Stepwise changes to a minibinder for an MxaD family protein

The target is an MxaD family protein from Actinomycetes: MTQQSYDVTAESAAPPSVVWALLLDPRSWPAWSPIDALETARSAGLSPDGRDDVGAVRAFRTGKVVTKERITALEPERRFAYEGAENPQLSDYRATVELTGLPGGGTRIRWHGSYSARWGLRWFLGRYLRRFMRSMATGLAGHAAGRG

The starting binder has this sequence: VSPEEARAMRARYAALLAGFAYAGELFREVERSDLSPESKRRRKREIDRRGDALFGQLLVISAEMQDNGVSFD

All structures and binding outcomes here are computed predictions, not measurements.

The first step makes four replacements in the binder's second helix: D52E, F55Y, L58G and L59S. D52 touches target F124 and forms a salt bridge with R131, F55 lies against F124, L125 and Y128, L58 meets Q89 and L121, and L59 rests on V65. Predicted affinity decreases. Y55 gains a hydrogen bond to target Q89 and contact with W119 but leaves L125, E52 loses the salt bridge, and G58 and S59 only graze the target. The new contacts probably cannot repay the loss of two leucines and a charge pair.

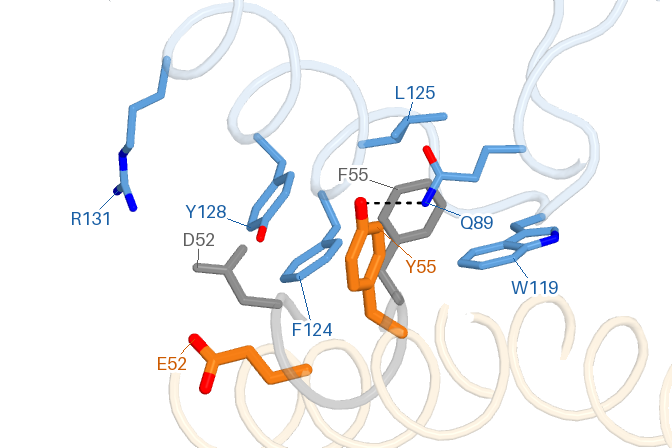
F55Y and D52E near target Q89, W119, F124, L125, Y128 and R131, with old side chains gray, new ones orange and target residues blue. Each close-up shows one of several predicted models, with close polar atoms joined by dashes; the text follows the consensus of the predictions, so the two can differ.

Back on the starting design, the next step pairs F55T with S62H. The binder's S62 hydrogen-bonds to target Q89, a little along the helix from F55 and its hydrophobic partners. The result is a large predicted loss. The model finds no reliable placement for the binder, so the cause cannot be read from contacts.

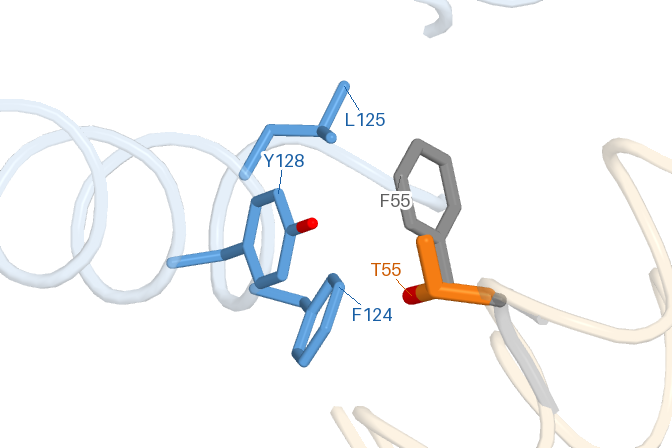
F55T laid onto the earlier pose, beside target F124, L125 and Y128.

Y13Q, K44L, D48H and L58S come next. Y13, in the binder's first helix, hydrogen-bonds to target Q89. K44 brushes R127, D48 forms salt bridges with R127 and R131, and L58 covers Q89 and L121. This variant is far less likely to bind, by the model, and its position is uncertain. Charge pairing and hydrophobic cover change together, and either could matter.

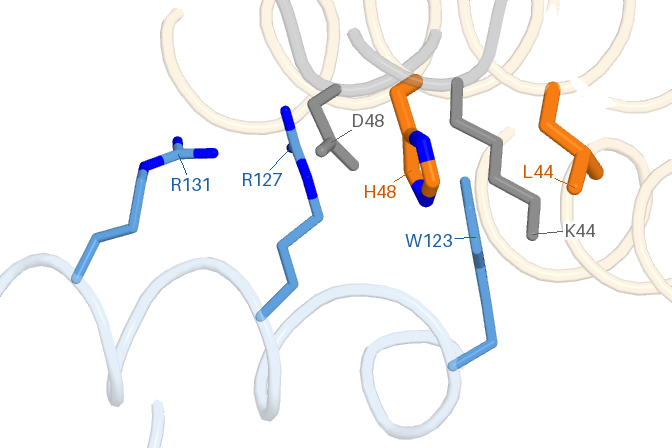
D48H and K44L with target W123, R127 and R131.

The following step combines K44R, at the binder's light contact with target R127, and L58A, which shortens the side chain lying on Q89 and L121. Predicted affinity is much lower, with no dependable complex. Lost leucine packing is a plausible cause, but the earlier variant containing L58G suffered less, so size at 58 cannot be the whole explanation.

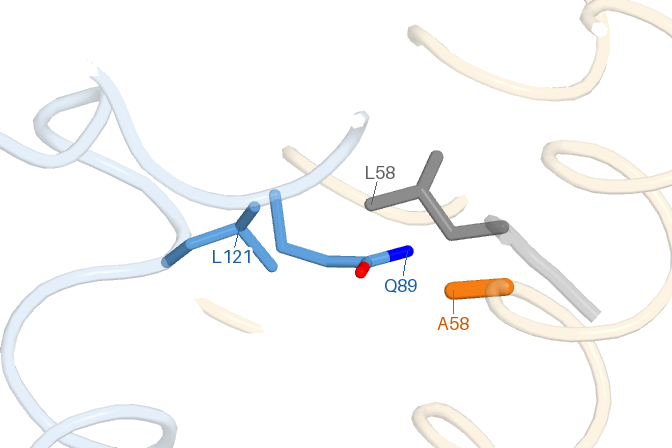
L58A beside target Q89 and L121.

Another step tries Y13E, D48E, D52S and Q66D. Y13 bonds to target Q89, the two aspartates pair with the target's arginines, and Q66 skims E86 and P88. Predicted affinity drops sharply, and the binder has no settled pose. An acid near target E86 might be repelled, though nothing here separates that from the other replacements.

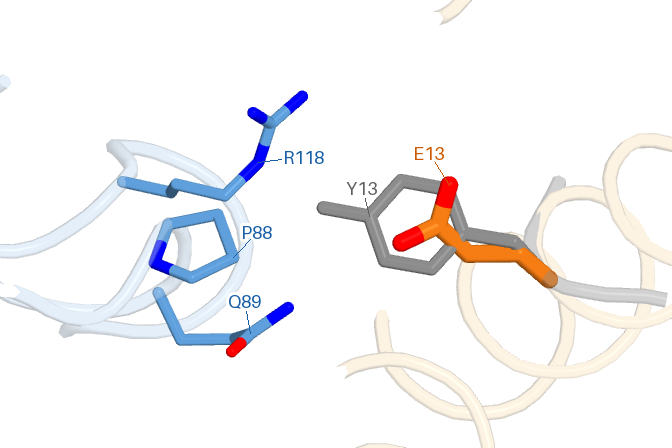
Y13E overlaid on the earlier pose, with target P88, Q89 and R118.

F55T is then tested alone, replacing the binder ring that lies on target F124, L125 and Y128. Predicted affinity is lower. T55 reaches only Y128, while binder A23 and I47 shift from target W123 to F124. Threonine is probably too short to span this hydrophobic patch. The loss is smaller than with F55T and S62H together, suggesting that the histidine adds harm of its own in that pair.

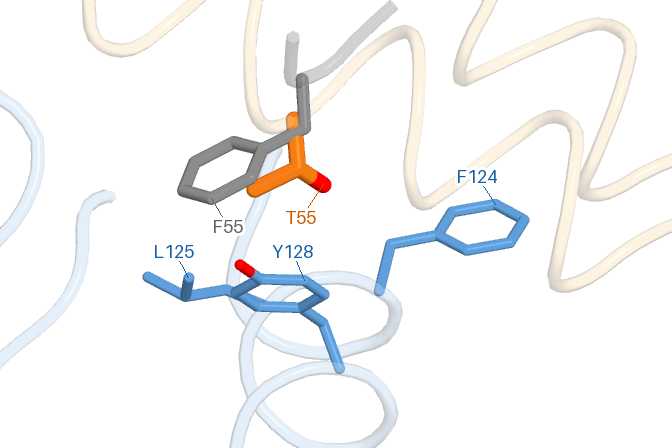
F55T with target F124, L125 and Y128.

E25A changes a residue in the binder's first helix that has no lasting contact with the target. Predicted affinity is essentially unchanged, and the starting design remains the running best. A25 also stays clear of the target, which probably explains the indifference, although binder D52 picks up a contact with Y128.

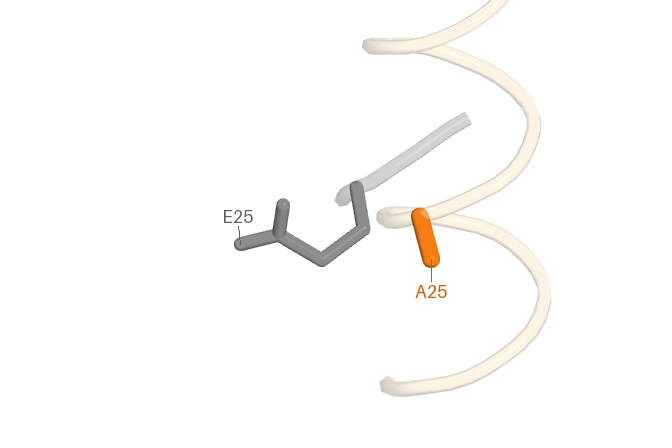
E25A, with no target residue near enough to draw.

On the same helix, the next step makes F20I and A23Y. The binder's F20 nestles against target L121, W123 and F124, and A23 touches W123. The predicted loss is large. Neither new residue holds W123: I20 keeps L121 and F124, and Y23 meets F124. Binder I47 also loses W123, Y13 loses its bond to Q89, and R28 comes near the like-charged target R122. The bulky tyrosine may crowd the space that W123 occupied.

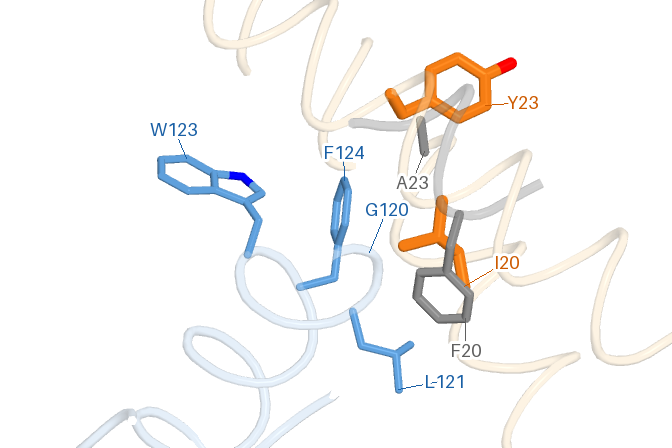
F20I and A23Y among target G120, L121, W123 and F124.

F27Y, D48E, F55Q and L58F follow. The binder's F27 lies on target W123 and R127, D48 pairs with R127 and R131, and F55 and L58 cover the patch around F124 and L121. By the model, the variant is much less likely to bind. Y27 leaves R127, E48 leaves R131, and Q55 gives up L125 and Y128, while F58 keeps the leucine's partners. Q55 bonds to target Q89, but binder Y13 and S62 no longer do, so it appears to displace polar contacts while sacrificing hydrophobic ones.

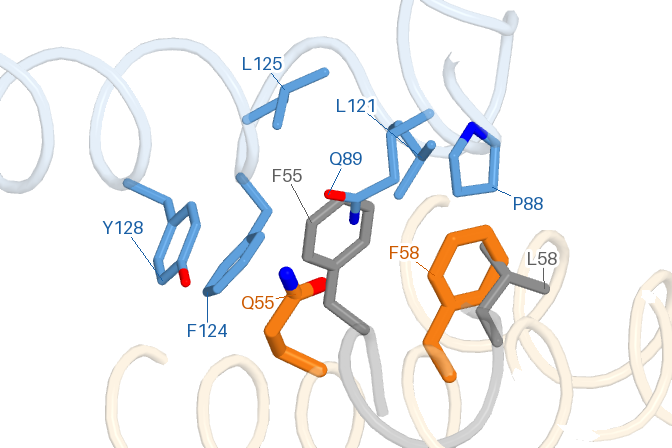
F55Q and L58F with target P88, Q89, L121, F124, L125 and Y128.

The next step brings Y13F, I47N, G51K and L59Y. Y13 bonds to target Q89, I47 rests on W123, G51 sits just off F124, and L59 touches V65. Predicted affinity falls steeply, and no trustworthy pose emerges. Polar side chains beside the target's aromatic rings may fit poorly, but no single replacement can be blamed.

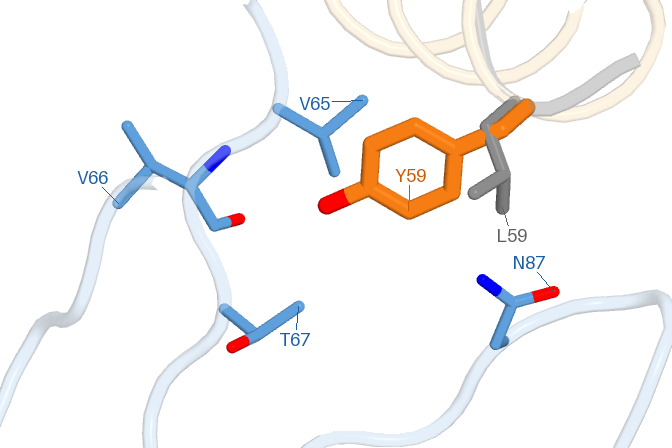
L59Y placed on the earlier pose, near target V65, V66, T67 and N87.

D48S and F55R together alter the binder's salt bridges to target R127 and R131 and its ring against F124, L125 and Y128. Predicted affinity is far lower, and the model cannot place the binder with confidence. The hydrophobic patch is likely a poor home for arginine's charge.

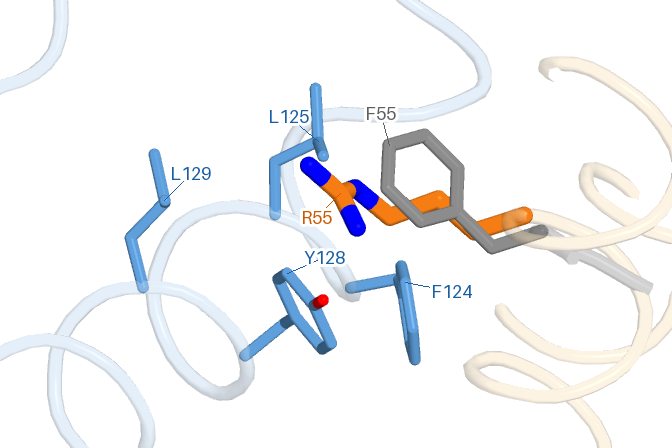
F55R superimposed on the earlier pose, with target F124, L125, Y128 and L129.

Y13L, F20N, L58G and S62Q make up the following step. Binder Y13 and S62 bond to target Q89, while F20 and L58 share L121. This is a large predicted loss, without a reliable structure to explain it. Removing hydrophobic bulk from both helices may leave L121 poorly covered.

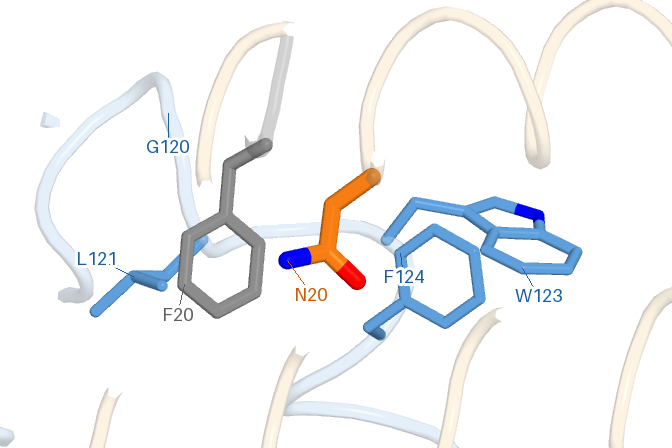
F20N beside target G120, L121, W123 and F124.

A63N replaces an alanine late in the binder's second helix that makes no steady contact with the target. Predicted affinity increases, and this variant becomes the running best. N63 hydrogen-bonds to the backbone of target V66, and binder F55 gains contacts with Q89 and L121. The amide seems to reach a strand that alanine could not engage, without sacrificing existing packing.

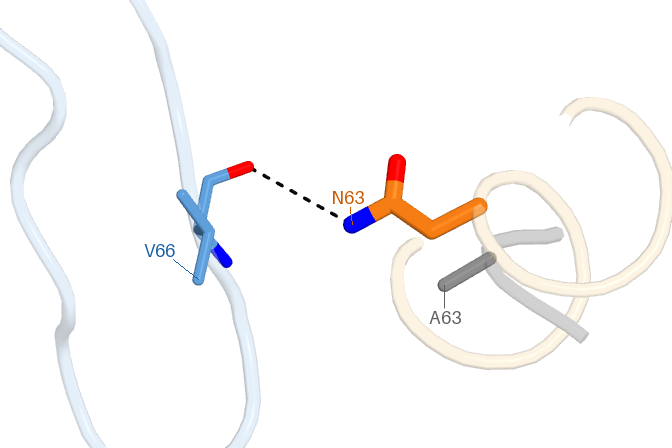
A63N next to target V66.

With N63 in place, the next step makes F27W and G56Y. The binder's F27 touches target W123 and R127, and G56 hardly reaches V65. The variant is more likely to bind, by the model, and both replacements carry forward. W27 keeps the same partners with a broader ring. Y56 lies against target G63 and V65 and hydrogen-bonds to the backbone of K64. That added surface is a plausible source of the gain, though neither replacement is tested alone.

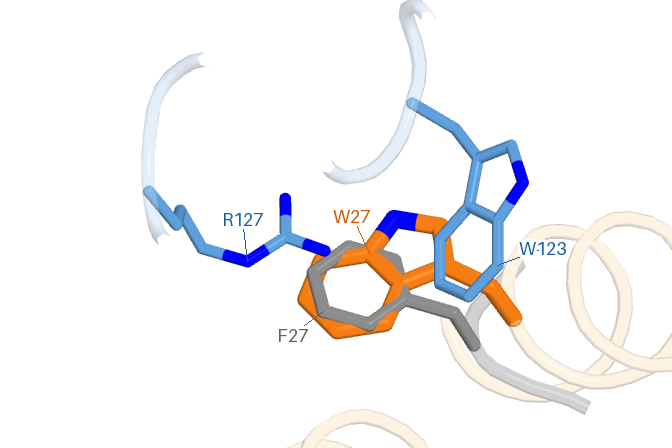
F27W with target W123 and R127.

F20H and G24Y are tried on this running best. The binder's F20 contacts target L121, W123 and F124, and G24 lies just short of W123. Predicted affinity decreases greatly. Y24 meets W123 and F124, but binder H20, A23 and I47 all lack their former contact with W123, and W27 loses R127. As with the variant containing A23Y, a large ring on this face may push the tryptophan out of place, although position 20 changes in both cases.

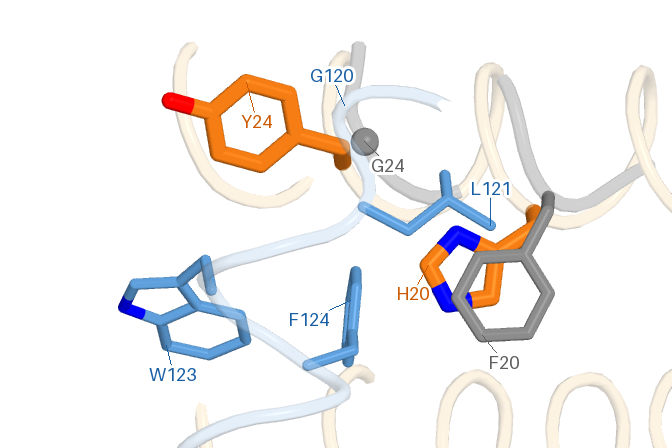
F20H and G24Y near target G120, L121, W123 and F124.

From the same running best comes a step with F20M, A23G, D48M and D52R. F20 and A23 flank target W123, D48 pairs with R127, and D52 touches F124 and pairs with R131. The result is a predicted gain, and all four are kept. M20 holds L121 and F124 and bonds to W123 through its own backbone, while G23 only brushes that ring. M48 lies on F124 and R127, and R52 on F124 and Y128. Packing by these long side chains may outweigh the lost salt bridges and the like charge of R52 near target R131, but their separate contributions are unknown.

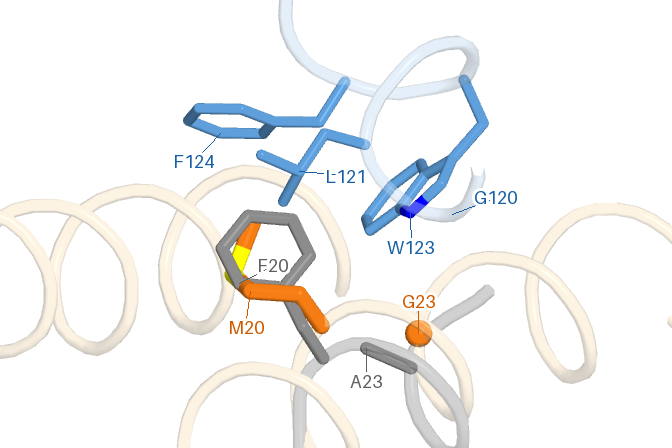
F20M and A23G with target G120, L121, W123 and F124.

That design is the best overall, carrying F20M, A23G, F27W, D48M, D52R, G56Y and A63N. Its modelled interface is confident, and its predicted affinity is much higher than at the start.

Its sequence is: VSPEEARAMRARYAALLAGMAYGGELWREVERSDLSPESKRRRKREIMRRGRALFYQLLVISNEMQDNGVSFD

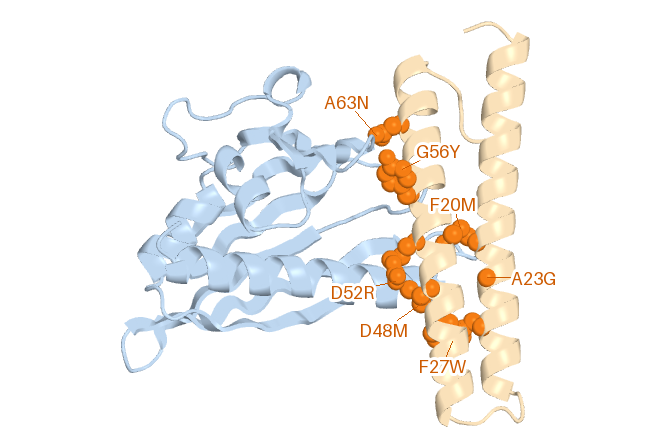
The final complex, with the target pale blue, the binder pale orange and side chains that differ from the start as orange spheres.

The predictions favor a binder that covers target L121, W123, F124, L125 and Y128 with hydrophobic side chains. Phenylalanine at binder position 55 has the most direct support, backed by methionine at 20, tryptophan at 27, isoleucine at 47 and leucine at 58. Long side chains at 48 and 52 can pack here, and salt bridges to target R127 and R131 appear dispensable when they do.

Beside that patch, the predictions favor hydrogen bonds: binder N63 to the backbone of target V66, Y56 to the backbone of K64, and S62 to Q89. They argue against threonine at 55 and, less certainly because the replacements came in groups, against other polar residues there, a shortened side chain at 58, and bulky rings at 23 or 24, where small residues seem to leave room for target W123.